A nanobody against a bacterial DUF3293 domain-containing protein

The starting design is a nanobody that lays its three CDR loops and part of its framework across the strands and neighboring loops of its target, a bacterial DUF3293 domain-containing protein. No experiment stands behind these structures or binding outcomes; all are computed predictions.

Target sequence: MHPAYFKTQFLTQELVELWPQEFVIVTAYATTGTQWPLEQNEAADRRLESELRVRGGWLMRLTGFSPSTGHAEPGWAFEMLFEEACDLGLRYLQDAIYHVTGDELSVSFCDDRRKQIPVGSFRERLHP

Starting nanobody: QLQLVESGGGLVQPGGSLRLSCEASGFTSGISLMGWYRQAPGKQRELVAFIFRSGFLIYADSVKGRFTISRDNAKNTVYLQMNSLRPEDTAIYYCAAVEVTRDRVKRYWGKGTPVTVSS

Structure prediction before any mutation:
């Protein structure tokens, strides 16, 4: 697992006082090592947003930022079980997704290596 | 357009200190974090320090305890106090900012200010 996954910070525009007990964080932007044109990234992001809104439930905009690379990608936080979220990540060509239970942030590969690998406190990595 | 202007670089002896400044001008609403990267000749650009809008700080391990990032919100300016400088700190230091809105993320870079640590 690339070390950068453990240093990711999350940026939000809104103060959220009540987070679900369990949720995931997924981006539709091209993964590390692959570059897409901006419009392709934005189109994938719009498809993910549309799918999540059709599904319904809690949904929040969240941007992942990697301090080590300076890379920042818009993404989404939403309620979904771990196994379903990994399958969703595969459909959007993602290497990994984040999962949160309580305040515990974990990261997982989406493929058959999937396993919740602890990262640390979500709240400590969340910045309004 | 957001613009970032660095200043404060120069030549200094090992063990010395410098204070870098980065002033953001233009439309600065939406800036989520500001900070510093550096690039030495022949090396990749690397993290130095960031300060988030919330006040949260990130430092590279190589500068912890020696460098301090701070911010003056009234002036939209971030500072990097660099103490106990070493020859390994020699690089061009770039100010960076990240703007996040509902629909997009934009990154901004200054032109850089050179820092040379040499006897």
């Amino acid at each position: 697992m690339h070390p950068a996954y453990f240093k990711t910070q999350f940026l939000t525009q809104e103060l959220v006082e009540l987070w679900p007990q369990e949720f995931v964080i997924v981006t539709a932007y091209a993964t590390t090592g692959t570059q897409w044109p901006l419009e392709q990234n934005e189109a994938a992001d719009r498809r993910l947003e549309s799918e999540l809104r059709v599904r319904g439930g809690w949904l929040m905009r969240l941007t992942g930022f990697s301090p080590s690379t300076g890379h920042a990608e818009p993404g989404w936080a939403f309620e979904m079980l771990f196994e379903e979220a990994c399958d969703l990540g595969l459909r959007y060509l993602q290497d990994a997704i984040y999962h949160v239970t309580g305040d515990e942030l974990s990261v997982s590969f989406c493929d058959d290596r999937r396993k919740q690998i602890p990262v640390g406190s979500f709240r400590e990595r969340l910045h309004p | 357009q957001l613009q970032l202007v660095e200043s404060g670089g120069g030549l200094v002896q090992p063990g010395g200190s410098l204070r870098l400044s980065c002033e953001a001008s233009g439309f600065t609403s939406g800036i989520s974090l500001m900070g510093w990267y550096r690039q030495a000749p022949g090396k990749q650009r690397e993290l130095v320090a960031f300060i988030f809008r919330s006040g949260f700080l990130i430092y590279a391990d190589s500068v912890k305890g020696r460098f301090t990032i701070s911010r003056d919100n009234a002036k939209n300016t971030v500072y990097l106090q660099m103490n106990s400088l070493r020859p390994e700190d020699t690089a061009i230091y770039y100010c960076a900012a990240v703007e996040v809105t509902r629909d997009r993320v934009k990154r901004y870079w200054g032109k850089g200010t050179p820092v040379t640590v040499s006897s």

Numbering runs sequentially along each chain, without an antibody scheme. The site centers on two hydrophobic strand residues of the target, L11 and F65, covered by the binder's S32, L33, F50, F52, V98 and V100. Around them, binder L47 and I58 meet target P67, binder F56 meets target H127, and binder V105 rests on target T63, A72 and P74. The binder's Y37 and R107 hydrogen-bond to the backbone of target G70, and Y37 also to that of target P67.

Round 1. Following F52N and V100N, the target is predicted to be bound less well than by the starting design, which remains the current lead. Binder F52 covers target Q9, L11, F65 and H127, and binder V100 covers target L11 and T63. With asparagines there, no reliable pose emerges. Small polar amides probably make poor partners for this largely nonpolar surface, though the two effects cannot be separated.

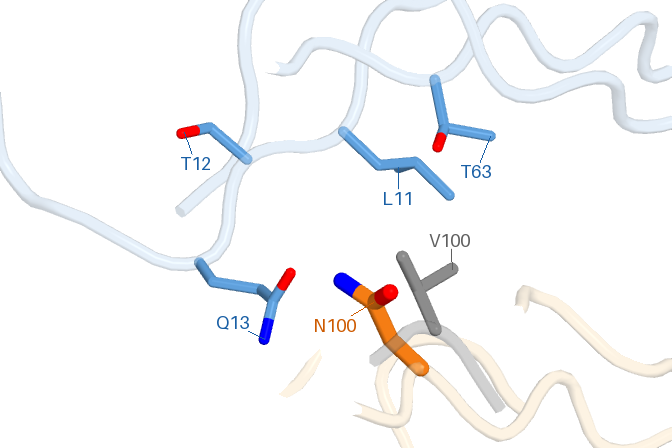
V100N near target L11, Q13 and T63, with the variant laid onto the earlier pose, the old side chain gray, the new one orange and target residues blue. In every panel, a dashed line is a polar contact in that particular model; the text follows the consensus of the predictions, so the two can differ.

Round 2. S32A and L33V are evaluated together, and the predicted effect on binding is favorable. In CDR1, alanine keeps serine's contact with target L11, while valine keeps leucine's contact with target F65 but no longer reaches L11 in this model. Removing a hydroxyl beside a leucine may help, as may trimming bulk. Both changes are carried forward.

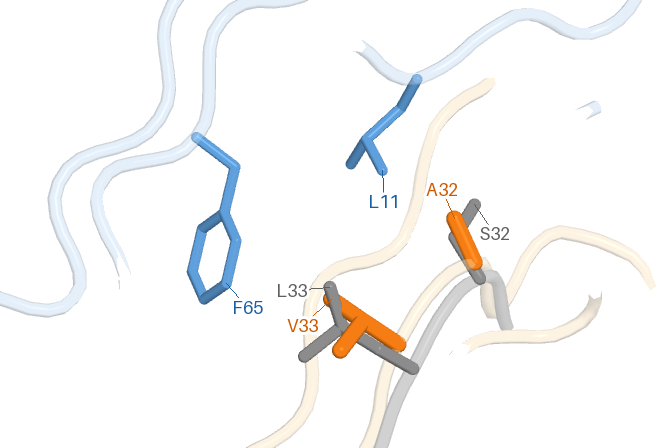
L33V and S32A beside target L11 and F65.

Round 3. The expectation is that G30I with S54G greatly weakens binding. In the current lead, binder G30 only grazes target Q13, while binder S54 lies against target H127 and hydrogen-bonds to it. The variant cannot be placed with confidence. Removing one glycine and adding another could alter the shapes that CDR1 and CDR2 prefer.

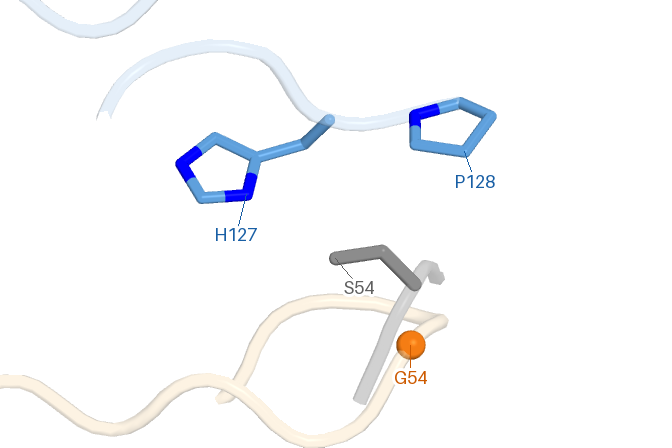
S54G beside target H127 and P128.

Round 4. With V33M and S54V, the modelled interface is likely far worse than that of the current lead. Binder V33 sits on target F65 and binder S54 bonds to target H127, but the variant has no dependable pose for comparison. Methionine is longer than valine, and valine replaces serine's hydroxyl with nonpolar bulk, so crowding is conceivable at either position.

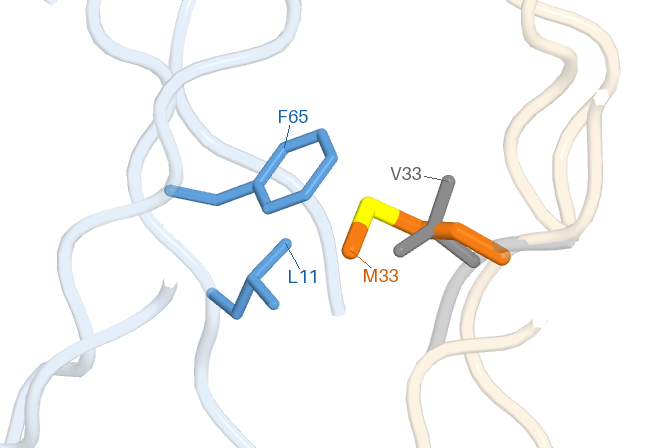
V33M beside target L11 and F65.

Round 5. When R102K and V105F are introduced, the predicted complex is much weaker. Binder R102 only brushes target E14 and R61, and lysine preserves its charge. Binder V105 fits against target T63, A72 and P74, where a phenyl ring may be too large. That remains an inference, since the changes come together and yield no convincing pose.

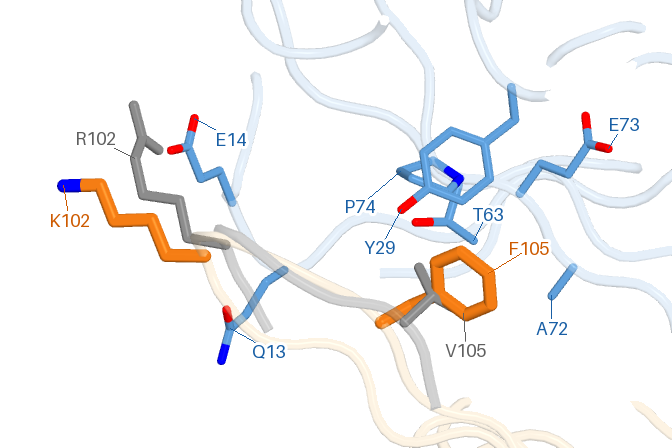
V105F and R102K with target Q13, E14, T63, A72 and P74.

Round 6. Following E99Q and R107M, the target is expected to be bound better than by the current lead. Binder position 99 makes no lasting target contact in either form. At binder position 107, arginine lies on target H71 and A72, whereas methionine turns to target F65 and G70. Binder V98 also gains contact with target L11 and A72. An uncharged chain plausibly suits the edge of the hydrophobic patch, though E99Q could contribute indirectly. Both changes are kept.

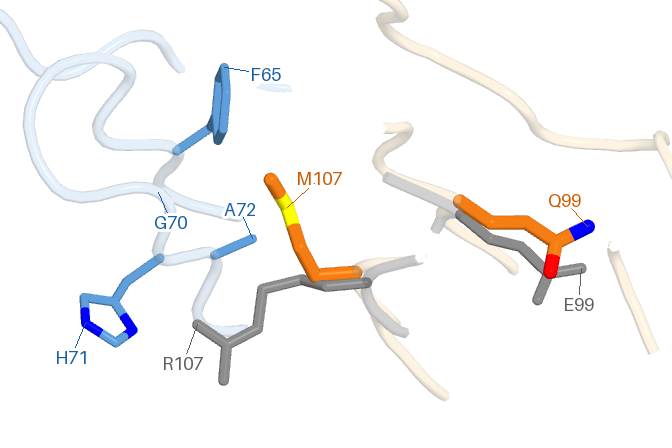
R107M and E99Q with target F65, G70, H71 and A72.

Round 7. For I58V with M107R, the computed call is strongly unfavorable. Binder position 58 still touches target P67. The restored arginine leaves target F65, lies on target G70 and H71, and hydrogen-bonds to the G70 backbone. Binder D103 gains a backbone hydrogen bond to target R61, but binder Y37 and V98 lose their packing on target G70 and L11, respectively. The new polar contacts apparently fail to repay the lost packing.

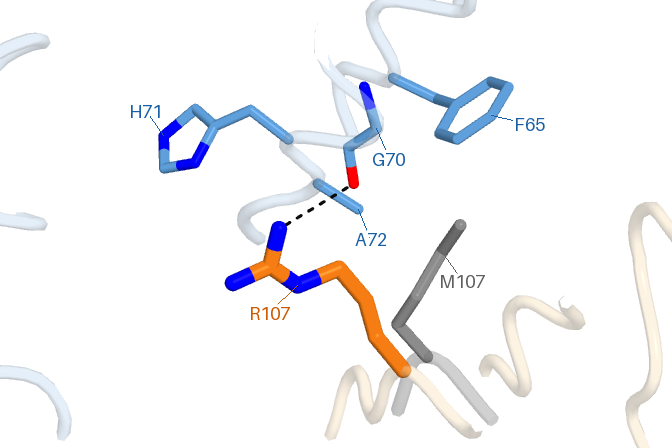
M107R beside target F65, G70, H71 and A72.

Round 8. F52D with V98L is predicted to weaken binding greatly. Binder L98 reaches the same target residues as valine: L11, F65 and A72. Binder D52 trades the ring's broad packing for a hydrogen bond to target H127. Binder F50 gains target P67, but binder A32 leaves target L11, and binder R53 and S54 lose their hydrogen bonds to the target. A charge beside the hydrophobic center is the likelier cause, although it is not tested alone.

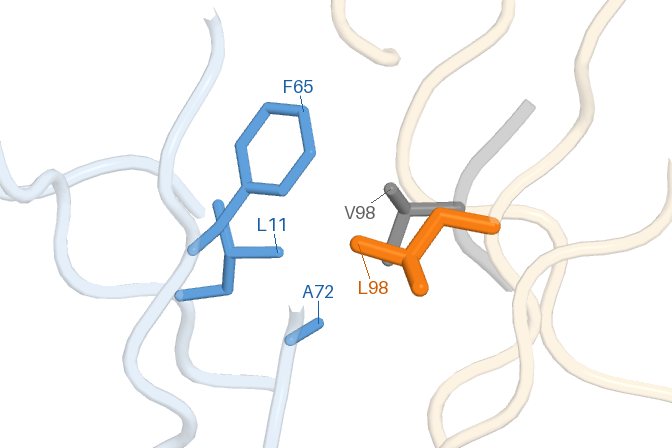
V98L beside target L11, F65 and A72.

Round 9. With F52Y and R53W, the computed interface is likely worse than that of the current lead. Tyrosine holds target L11, F65 and H127 but lets go of Q9. Tryptophan only skims target P128, whose backbone the binder's R53 engages in a hydrogen bond. Binder S54 also loses its bond to target H127, and binder V100 its contact with target L11. The extra bulk seems to loosen the fit around CDR2.

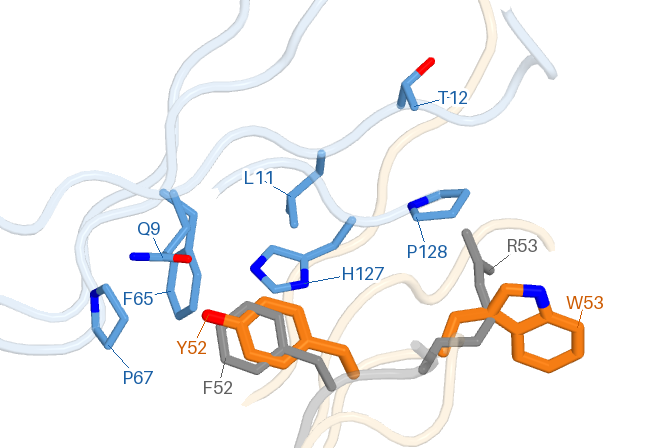
F52Y and R53W with target Q9, L11, F65, H127 and P128.

Round 10. When M107T is introduced, the modelled complex is tighter. Threonine gives up target F65 but stays against target G70 and hydrogen-bonds to its backbone. Binder Y37 and V105 gain target T69 and E73, respectively, while binder V98 loses target L11 and A72, and binder S54 loses its bond to target H127. Arginine can bond to the same backbone, so the advantage probably lies in doing so with a short, neutral side chain. This variant becomes the current lead.

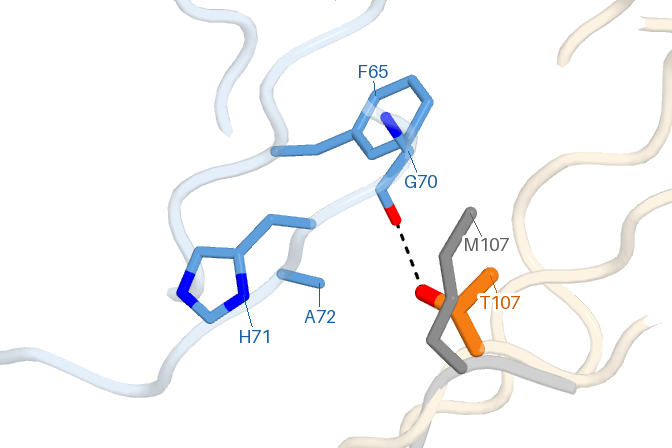
M107T beside target F65, G70, H71 and A72.

Round 11. Following A32M and V98M, predicted binding is far poorer than for the current lead. The nanobody adopts a different pose: its position 32 moves from target L11 to T69 and G70, and its position 98 from target F65 to L11, H127 and P128. The original arrangement may lack room for these long chains.

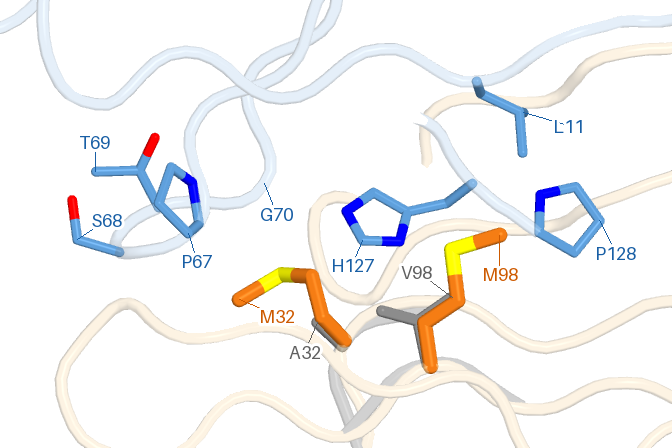
V98M and A32M with target L11, T69, G70, H127 and P128, the old binder laid onto the new pose.

Round 12. A32N and R53S are evaluated together, and the prediction is strongly unfavorable. Where alanine rests on target L11, asparagine makes only glancing contact with target L11 and P128. Serine preserves arginine's hydrogen bond to the P128 backbone, while binder T107 loses its packing on target G70. A polar amide beside the leucine is a plausible liability, but R53S may share the cost.

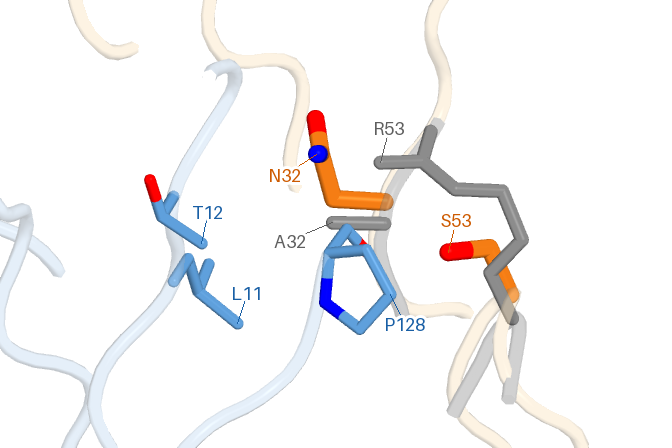
R53S and A32N with target L11, T12 and P128.

Round 13. The expectation is that R102S weakens binding. In the current lead, binder R102 scarcely reaches target Q13. Serine has no steady partner, and the pose changes. The direct contacts at this position do not explain the result.

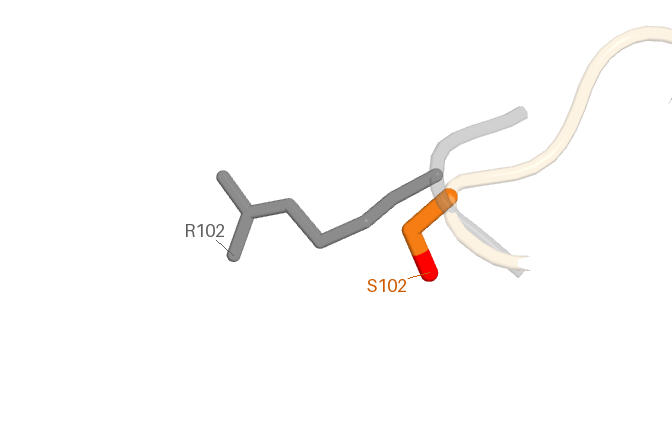
R102S, with the old binder laid onto the new pose and no target residue close enough to draw.

Round 14. With A32V and T107I, the predicted interface is likely far worse than that of the current lead. Valine still meets target L11. Isoleucine, lacking a hydroxyl, loses the bond to target G70 and shifts to target H71 and A72. Binder Y37 stops packing on target T69. New hydrogen bonds, from binder R45 to the T69 backbone and from binder S54 to target H127, evidently do not compensate.

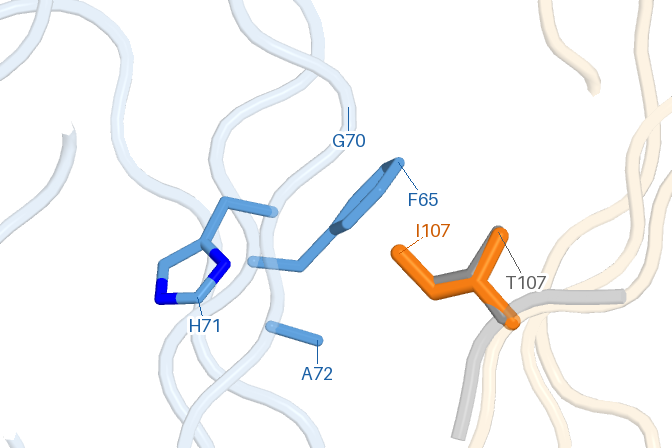
T107I beside target F65, G70, H71 and A72.

Round 15. When S54H and V105T are introduced, the complex is predicted to be about as tight as before. Histidine lies against target H127 and P128, where serine only grazes H127. Threonine, close to valine in shape, keeps target A72, E73 and P74 but loses T63, and binder W109 gains target G70. The changes may each be tolerated or may offset one another. Neither is carried forward.

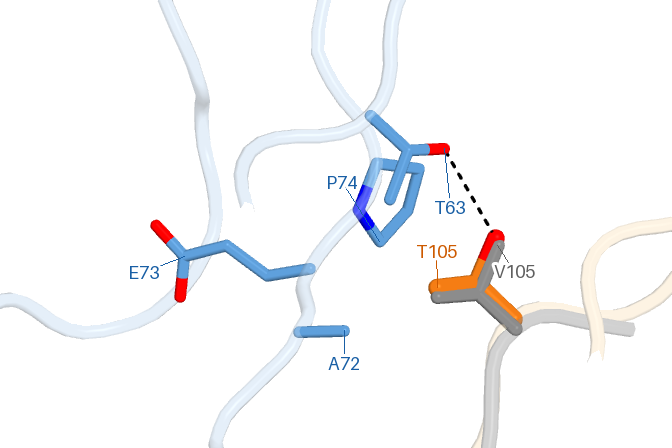
V105T beside target T63, A72, E73 and P74.

Round 16. Following V100T, the target is expected to be bound less well than by the current lead. Valine touches target L11, Q13 and T63. Threonine keeps only Q13, adding side-chain and backbone hydrogen bonds to it, and binder V105 loses target E73. Since this lone change barely alters size, it suggests that nonpolar packing is worth more here than extra hydrogen bonds.

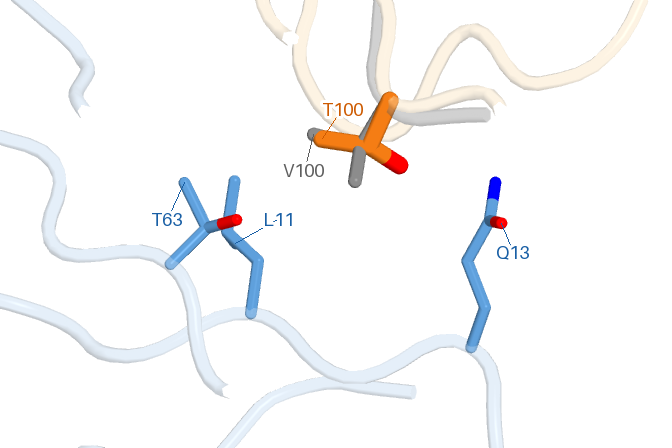
V100T beside target L11, Q13 and T63.

Round 17. For F50W with T107A, the computed call is unfavorable. Tryptophan extends from target F65 to P67 and G70 and bonds to the P67 backbone. Alanine loses threonine's bond to target G70 and hardly reaches it. Binder Y37 gains bonds to the backbone of target S68 and T69 but stops packing on G70, while binder I58 and V105 lose target Q9 and E73, respectively. The scattered losses seem to outweigh the larger ring's gains.

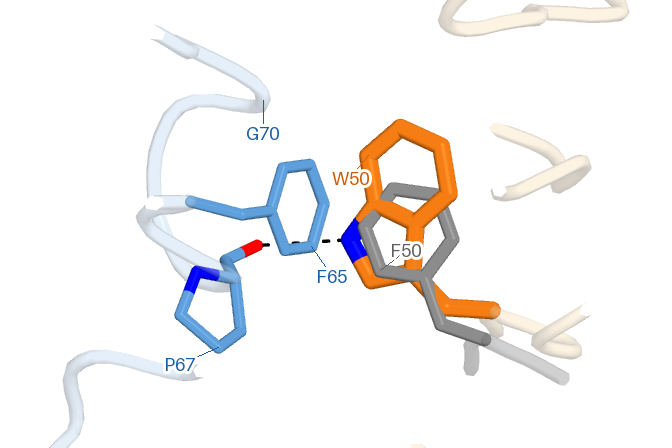
F50W beside target F65, P67 and G70.

Round 18. V33P with V98W is predicted to weaken binding. In the current lead, binder V33 touches target L11 and F65, and binder V98 touches F65. The variant takes a different pose, with tryptophan spread over target L11, F65 and H127 and proline just brushing F65. The large ring may displace its neighbors, or proline may reshape CDR1.

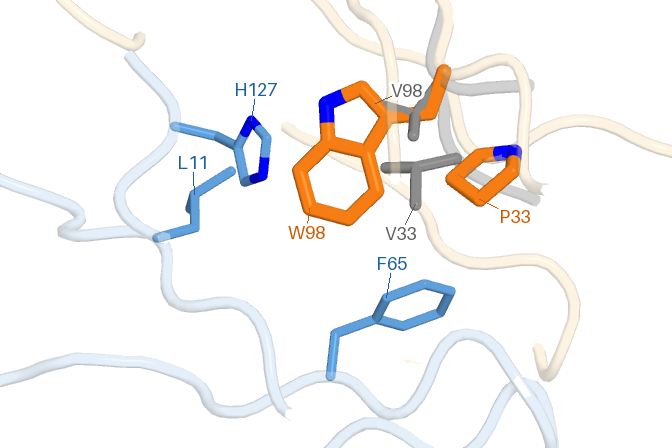
V98W and V33P with target L11, F65 and H127, the old binder laid onto the new pose.

The best design overall is that of round 10, which differs from the start by S32A, L33V, E99Q and R107T. It is predicted to bind far better than the starting design, and its interface is modelled with confidence.

Final nanobody: QLQLVESGGGLVQPGGSLRLSCEASGFTSGIAVMGWYRQAPGKQRELVAFIFRSGFLIYADSVKGRFTISRDNAKNTVYLQMNSLRPEDTAIYYCAAVQVTRDRVKTYWGKGTPVTVSS

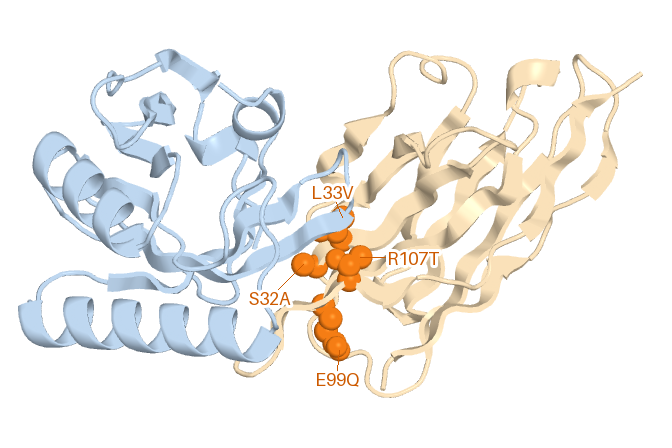
The final complex, with the target pale blue, the binder pale orange and side chains that differ from the start as orange spheres.

The predictions favor a close-fitting, nonpolar cover for target L11 and F65: small residues at binder positions 32 and 33, phenylalanines at 50 and 52, and valines at 98 and 100. Variants that bring polar groups or extra bulk into this set fare worse, although only V100T is tested alone.

At the rim, they favor hydrogen bonds to the target's backbone, from binder Y37 to target P67 and G70, from binder R53 to target P128, and from a short, neutral binder T107 to target G70. The best design also keeps a compact side chain at binder position 105, the binder's R102 despite its slight contact, and hydrophobic support from binder L47, F56 and I58. The main things to avoid, on these predictions, are crowding the center and giving up its nonpolar packing for added hydrogen bonds.